The target is a small acid-soluble spore protein from Natranaerovirga, also annotated as a thioredoxin-like protein, and the sequence used here may represent a single domain. Its binding site is a helical surface on which a few valines and leucines lie among many polar and charged side chains.

Target sequence: MSRKEKVQKENTRRVEQLEHLVEAHTRTERHLEQYSNIAAEDQKQHAKELQRKRENQIHNLEHILVTGQHNNEFDE

The starting design is a minibinder of 92 residues that meets this surface with its first and third helices.

Starting sequence: MKKKREEADKEFDKLLKEVLELIKKGLLFLLNGGEDYEEIEEEMKEIDKKLGKFKKNNPEVKKEVKRLMKRFKRYMKLFKKKKKKKKKKKKK

A model of the two together, with the target as the first chain:
Amino acid sequence: MSRKEKVQKENTRRVEQLEHLVEAHTRTERHLEQYSNIAAEDQKQHAKELQRKRENQIHNLEHILVTGQHNNEFDE
Amino acid sequence: MKKKREEADKEFDKLLKEVLELIKKGLLFLLNGGEDYEEIEEEMKEIDKKLGKFKKNNPEVKKEVKRLMKRFKRYMKLFKKKKKKKKKKKKK
């Protein structure tokens, strides 16, 4: 596999990971809104923690894809 | 009320997948060295219109649509930013 093909395969993998993270984040937010009155509090806190982790992962992937660099976090 | 919500959820899922497919197409195009942005930009305008219309017609999922619209607008800004960067590299 050429260098160009390796880069393209990695780009595809990262974009697909981003796609799956955004979909999962969106579905979980809908579930939290629907179940907020009846769900156990520990289940809600677990879901909120997962959502925060997903948001961080989404942000990191977006940054990598835009800059071509691993997570620099120098935005002000 | 429940049934109306379920129908809106199904239609939202379809729209979400359309949005994600376009984002994937655009990002791969940019990352893999594509040069003709006009088709992708037109598709982004069409999706933005669909999102706005869907929000208006489906108040049961308005919050979810607003969040998706905000995220999609972020990706539209990224596409415009990358387009400008690529133009500068072509000019020496």
């Amino acid at each position: 596999m050429s260098r160009k093909e390796k880069v393209q395969k990695e780009n595809t993998r990262r974009v697909e990971q981003l796609e799956h993270l955004v979909e999962a984040h969106t579905r979980t937010e809908r579930h939290l809104e629907q179940y907020s009155n009846i769900a156990a509090e520990d289940q809600k806190q677990h879901a909120k923690e997962l959502q925060r982790k997903r948001e961080n992962q989404i942000h990191n992937l977006e940054h990598i894809l835009v800059t071509g660099q691993h997570n620099n976090e120098f935005d002000e | 009320m429940k049934k109306k919500r379920e129908e809106a959820d199904k239609e939202f899922d379809k729209l979400l997948k359309e949005v994600l497919e376009l984002i994937k197409k655009g990002l791969l195009f940019l990352l893999n060295g594509g040069e003709d942005y006009e088709e992708i930009e037109e598709e982004m305008k069409e999706i933005d219109k669909k999102l706005g219309k869907f929000k208006k017609n489906n108040p049961e999922v308005k919050k979810e649509v607003k969040r998706l619209m905000k995220r999609f607008k972020r990706y539209m800004k990224l596409f415009k930013k990358k387009k400008k960067k690529k133009k500068k590299k072509k000019k020496k």

All structures and outcomes described here are model predictions, untested by experiment. Each mutant of the binder is made from and compared with the reference, the best design up to that point.

## Mutant 1: position 24

The first mutation puts tyrosine in place of Lys24, which lies in the first helix against the target's Val15 and Glu16 and forms a salt bridge with the latter. This change tends to worsen predicted binding and is discarded. Tyrosine touches both residues and hydrogen-bonds to Glu16, but a neutral ring probably suits this acidic patch less well than a flexible, positive side chain.

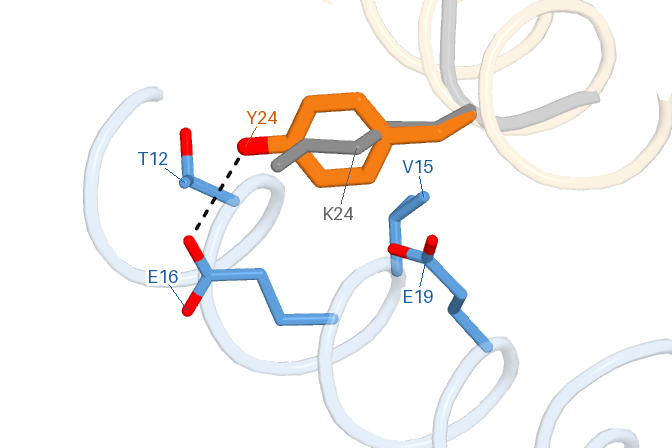
Tyrosine (orange) in place of the binder's Lys24 (gray), with the target's Thr12, Val15, Glu16 and Glu19 (blue). Here and below, any dashes link polar atoms that lie close in one sampled model; a bond that most other predictions lack is treated as absent in the text.

## Mutant 2: position 31

Isoleucine is placed in the position of Leu31, which rests against the target's Asn11 and Leu65. The modelled interaction is undisturbed, and the reference stands. Isoleucine keeps both contacts, as might be expected of an equally large nonpolar residue.

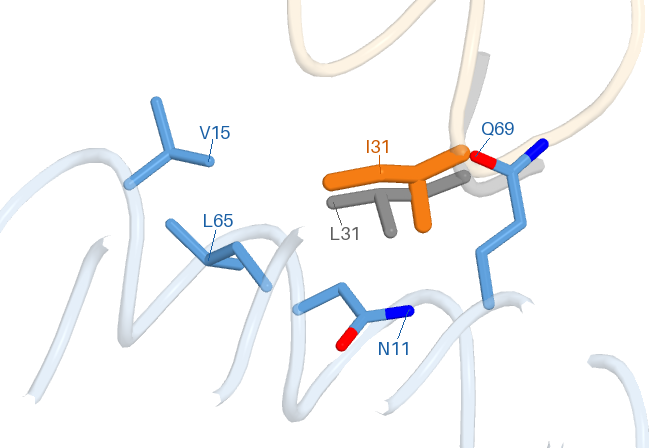
Isoleucine in place of Leu31, near the target's Asn11, Val15 and Leu65.

## Mutant 3: position 5

This mutant has lysine in place of Arg5, which only grazes the target's Gln34. The exchange leaves the predicted grip unchanged and is not kept. Lysine makes no lasting contact, but there was apparently little to lose.

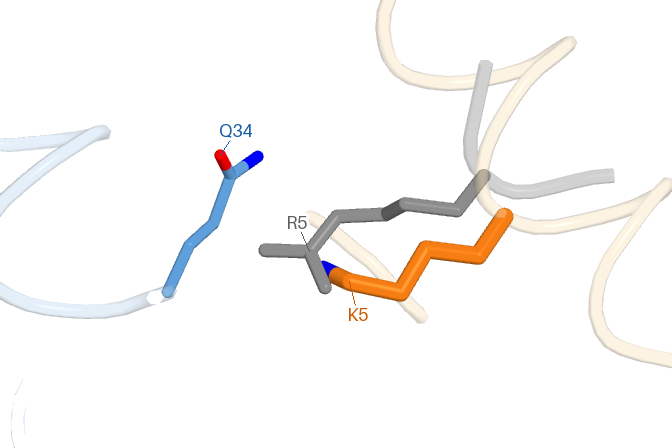
Lysine in place of Arg5, with the target's Gln34.

## Mutant 4: position 29

Aspartate is introduced in place of Phe29, a first-helix residue with no consistent target contact. In predicted binding the mutant is on par with the reference, which remains. Aspartate also stays clear of the target, which probably explains why so drastic a change is tolerated.

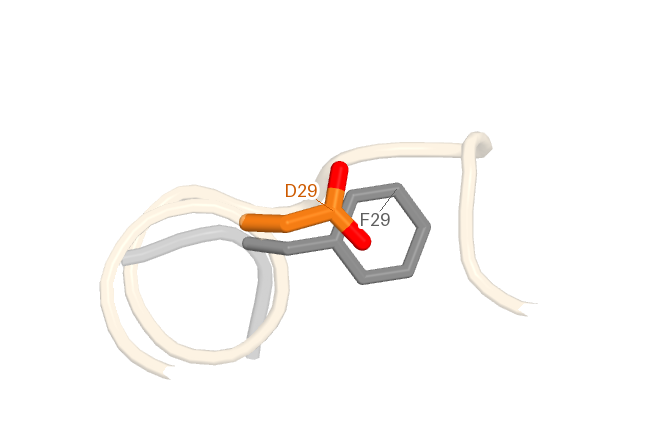
Aspartate in place of Phe29, with no target residue near enough to show.

## Mutant 5: position 9

Asparagine is substituted in place of Asp9, which hydrogen-bonds to the target's Gln34. Computed engagement improves, and this mutant becomes the reference. Asparagine preserves the bond and also lies against the target's Arg30. The binder's Glu64 gains contact with the target's Glu33 and a hydrogen bond to Gln34, while the binder's Arg67 loses its salt bridge to Glu29. A neutral amide, able both to donate and to accept hydrogen bonds, may fit better than a carboxylate in a region already rich in acids.

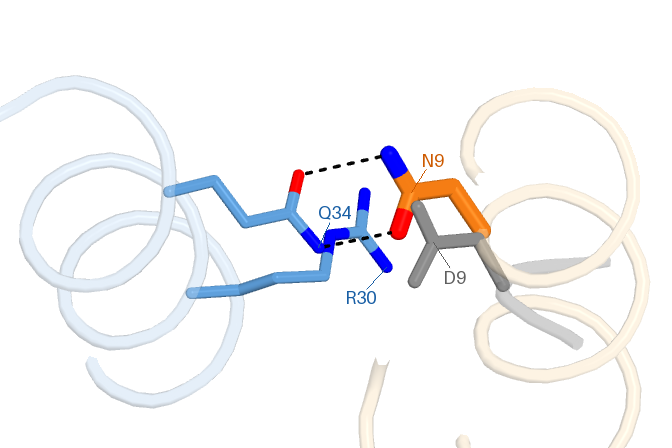
Asparagine in place of Asp9, beside the target's Arg30 and Gln34.

## Mutant 6: position 27

Consider methionine in place of Leu27, which leans on the target's Val15. It tends to leave predicted binding alone and is not adopted. The longer chain reaches the target's Leu65 as well as Val15, but the extra contact seems to add little.

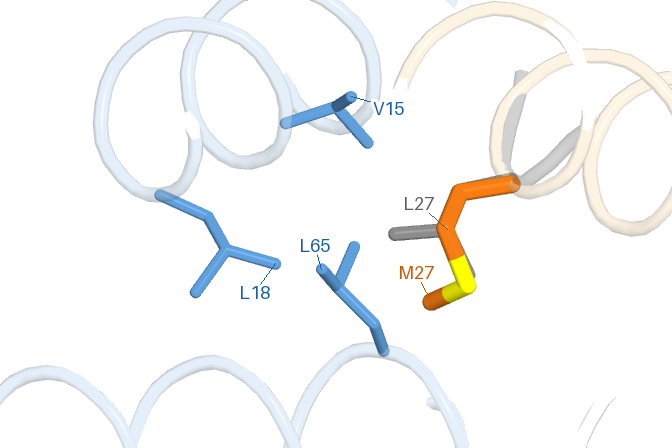
Methionine in place of Leu27, with the target's Val15, Leu18 and Leu65.

## Mutant 7: position 20

Here arginine stands in place of Leu20, which sits midway along the first helix against the target's Glu19, Val22 and Glu23. The modelled interaction is undermined, so leucine stays. Arginine forms salt bridges with both glutamates but gives up Val22, and the binder's Glu64 and Arg71 lose their hydrogen bonds to the target's Gln34 and His25, respectively. Exposed ion pairs probably cannot repay the loss of close nonpolar packing.

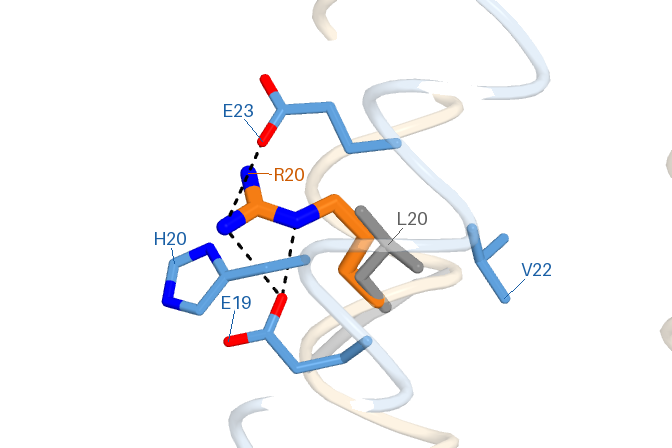
Arginine in place of Leu20, among the target's Glu19, Val22 and Glu23.

## Mutant 8: positions 20 and 21

This mutant combines valine in place of Leu20 with leucine in place of Glu21. Leu20 covers the target's Glu19, Val22 and Glu23, while Glu21 lies near the like charge of Glu19. Grafting the pair onto the reference leaves its predicted grip unchanged, and neither is retained. Valine keeps all three contacts, and leucine merely brushes Glu19. A smaller nonpolar residue thus appears acceptable at position 20, although opposing effects of the two mutations could cancel.

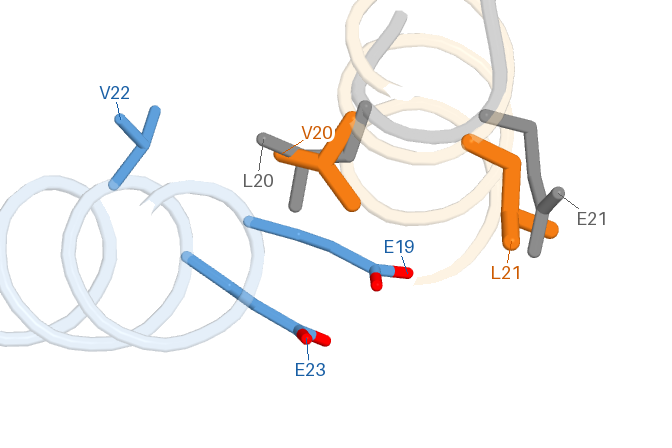
Valine in place of Leu20 and leucine in place of Glu21, with the target's Glu19, Val22 and Glu23.

## Mutant 9: position 31

Isoleucine in place of Leu31 is now tried in the Asn9 background, where the leucine still touches the target's Asn11 and Leu65. The mutant is predicted to bind about as well as the reference and is set aside. Both contacts survive, suggesting that side-chain branching matters little here.

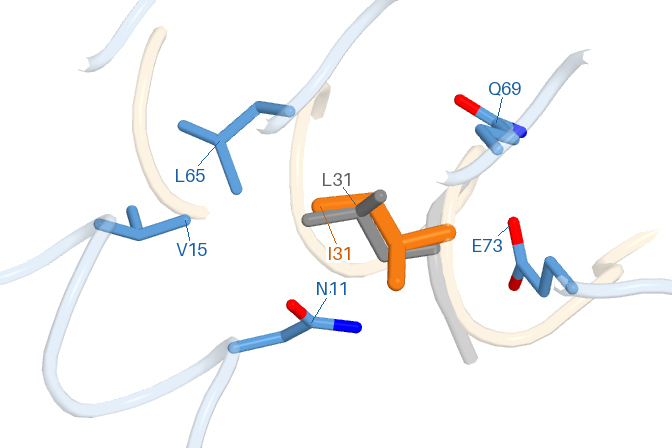
Isoleucine in place of Leu31, with the target's Asn11, Val15, Leu65 and Gln69.

## Mutant 10: positions 21 and 32

Arginine in place of Glu21 is paired with phenylalanine in place of Asn32. Glu21 lies near the target's Glu19, while Asn32 touches the target's Gln8 and hydrogen-bonds to Asn11. Predicted engagement improves, and the double mutant becomes the reference.

Arginine makes no persistent contact but removes the pairing of like charges. Phenylalanine stays against Gln8 without the hydrogen bond, and the binder's Lys24 and Leu28 shed some packing. Relief of repulsion or a broad ring against the glutamine could explain the gain, but neither mutation is tested alone.

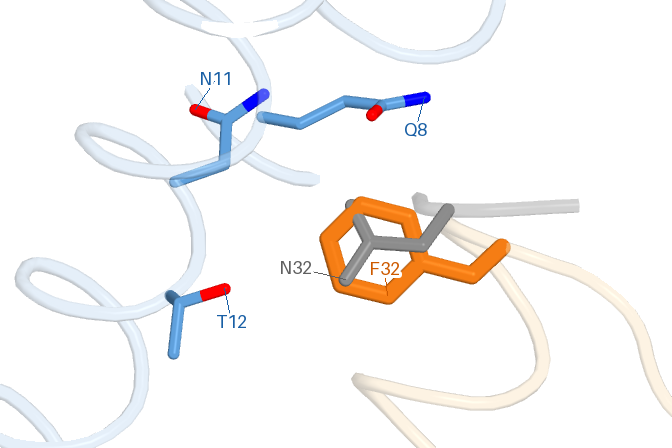
Phenylalanine in place of Asn32, with the target's Gln8, Asn11 and Thr12.

## Mutant 11: position 5

Consider leucine in place of Arg5, which now rests on the target's Gln34. It tends to leave computed binding as it is and is not carried forward. Leucine makes the same contact, so a positive charge seems unnecessary at this edge.

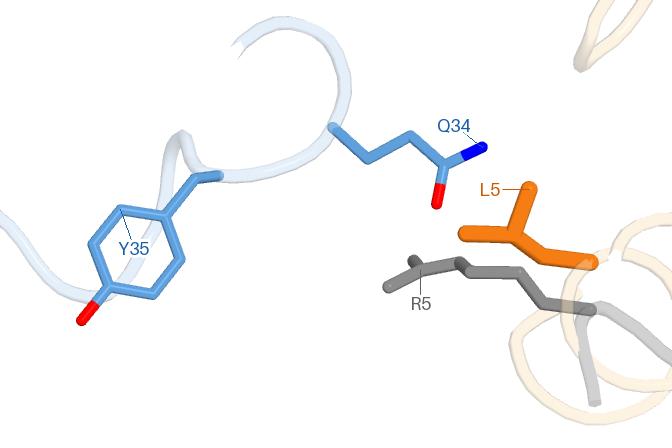
Leucine in place of Arg5, near the target's Gln34 and Tyr35.

## Mutant 12: positions 42 and 63

Lysine in place of Glu42 accompanies arginine in place of Lys63. Glu42, in the second helix, has no regular target contact, whereas Lys63, in the third, lies against the target's Glu33 and forms a salt bridge with it. The predicted interaction is undisturbed, and the reference stands. Position 42 remains uninvolved and arginine reproduces the contacts of Lys63, so either base probably serves.

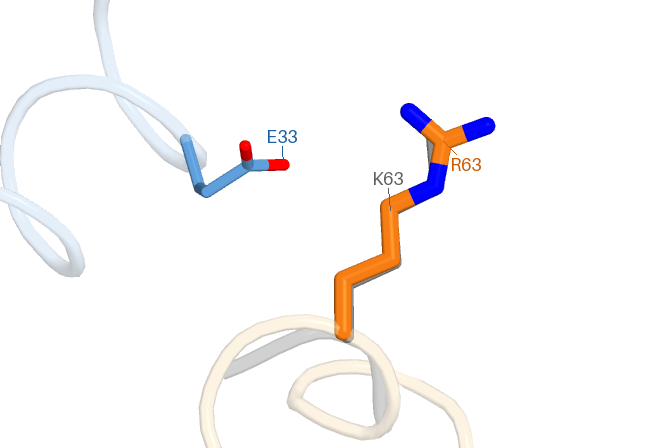
Arginine in place of Lys63, with the target's Glu33.

## Mutant 13: position 82

Methionine is put in place of Lys82, which hydrogen-bonds to the backbone of the target's Val66 in the starting design but has no stable contact in the reference. The modelled grip is unchanged, and lysine stays. Methionine finds no partner either, suggesting that this position is peripheral.

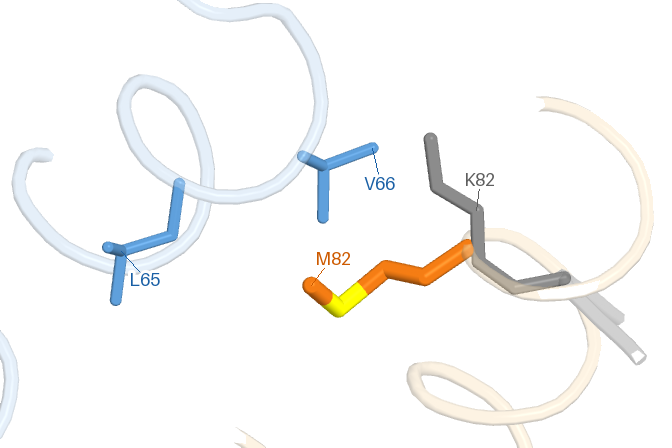
Methionine in place of Lys82, near the target's Leu65 and Val66, with the old binder superimposed on the new pose.

## Mutant 14: position 69

This mutant carries isoleucine in place of Met69, a third-helix residue that does not engage the target. It is predicted to be on par with the reference and is not kept. Isoleucine likewise makes no contact, which presumably accounts for the result.

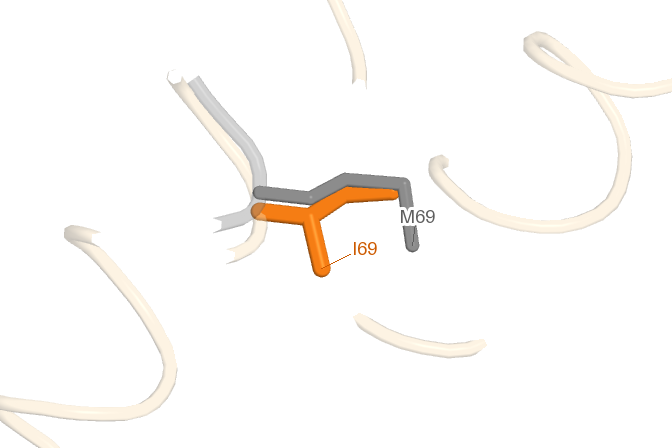
Isoleucine in place of Met69, with no target residue close enough to draw.

## Mutant 15: positions 1 and 31

Leucine in place of Met1, at the free amino terminus, is combined with isoleucine in place of Leu31, which touches the target's Asn11 and Leu65. Computed engagement is comparable to that of the reference, which is retained. The terminus stays uninvolved, while isoleucine keeps Asn11 and trades Leu65 for the target's Gln8, apparently an even exchange.

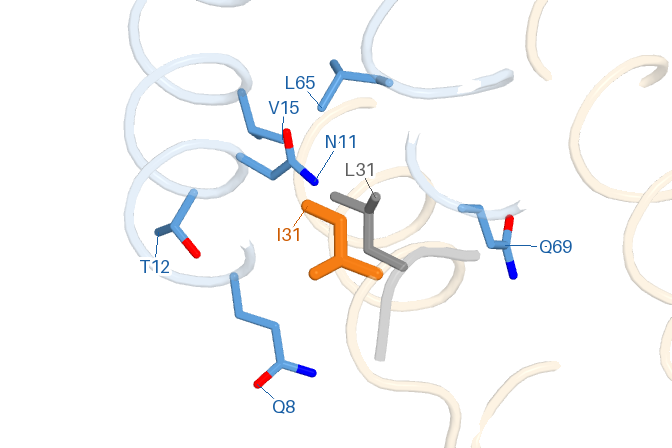
Isoleucine in place of Leu31, with the target's Gln8, Asn11 and Leu65.

## Mutant 16: position 31

Consider isoleucine in place of Leu31 on its own, again replacing the residue that meets the target's Asn11 and Leu65. It tends to leave predicted binding alone and is not adopted. Both contacts persist, so the two isomers appear interchangeable. The binder's Lys24 loses its salt bridge to the target's Glu16 without evident cost.

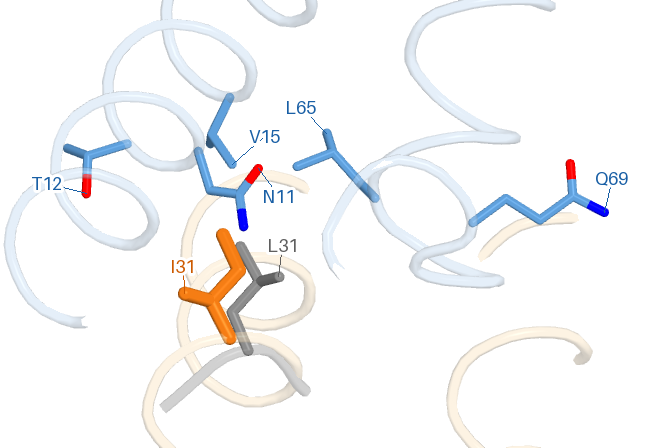
Isoleucine in place of Leu31, beside the target's Asn11, Thr12, Val15 and Leu65.

## Mutant 17: position 24

Tyrosine in place of Lys24 is revisited in the current reference, where the lysine lies on the target's Val15 and pairs with Glu16. The modelled interaction is undermined, and lysine stays. The ring touches Val15 and the target's Glu19 but leaves Glu16. Since the previous mutant tolerates loss of the salt bridge, the penalty may reflect the ring's bulk or the missing positive charge more than that single bond.

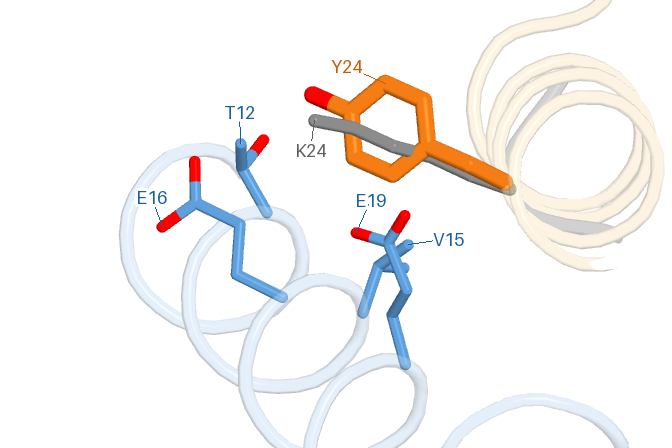
Tyrosine in place of Lys24, with the target's Val15, Glu16 and Glu19.

## Mutant 18: position 20

Lysine is introduced in place of Leu20, which covers the target's Glu19, Val22 and Glu23. The mutation loosens the predicted grip and is discarded. Lysine touches both glutamates and pairs with Glu23 but, like arginine, abandons Val22. The binder's Arg71 again loses its hydrogen bond to the target's His25, and Arg67 loses its salt bridge to Glu33. Both basic residues thus lose a contact that leucine and valine preserve, suggesting that this position needs nonpolar packing despite its acidic surroundings.

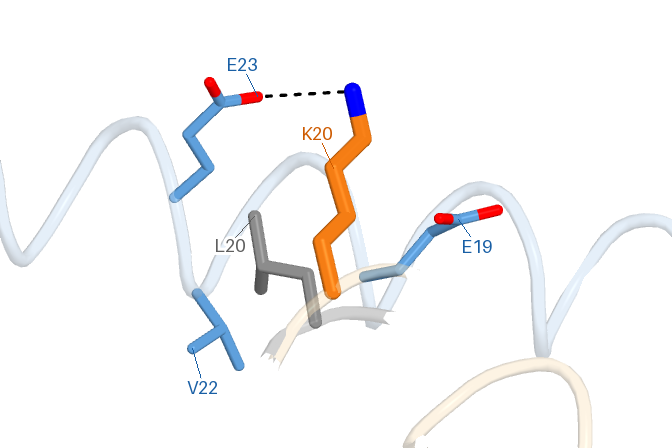
Lysine in place of Leu20, with the target's Glu19, Val22 and Glu23.

## What the predictions favor

The best design overall is mutant 10, with asparagine in place of Asp9, arginine in place of Glu21 and phenylalanine in place of Asn32. It is predicted to bind far better than the starting design, and its interface is modelled with confidence.

Final sequence: MKKKREEANKEFDKLLKEVLRLIKKGLLFLLFGGEDYEEIEEEMKEIDKKLGKFKKNNPEVKKEVKRLMKRFKRYMKLFKKKKKKKKKKKKK

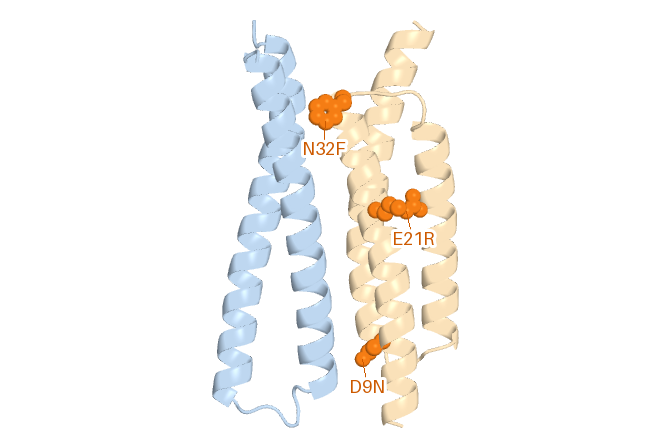
The final complex, with the target in pale blue, the binder in pale orange and the side chains that differ from the start as orange spheres.

The predictions favor a nonpolar stripe along the binder's first helix. Phe12 and Leu16 cover the target's Thr26, Leu20 covers Val22, Leu27 and Leu28 cover Val15, and Leu31 reaches Asn11 and Leu65. Methionine is tolerated at position 27 and isoleucine at 31. A neutral amide is preferred to aspartate at position 9, beside the target's Arg30 and Gln34, while Arg21 and Phe32 are supported only as a pair.

Complementary charges flank this stripe. The binder's Asp13 pairs with the target's Arg27 and Arg30, Lys17 with Glu23, and Lys24 with Glu16. From the third helix, the binder's Lys63 and Arg67 meet the target's Glu33, Glu64 bonds to Gln34, Arg71 to His25, and Arg74 and Tyr75 to Glu62, while Leu78 covers Val66. Most of these positions are never varied, so their roles rest on the modelled structure alone.

The predictions argue against tyrosine at position 24, where lysine is preferred, and against a long basic side chain at position 20, where new salt bridges do not appear to make up for leaving the target's Val22.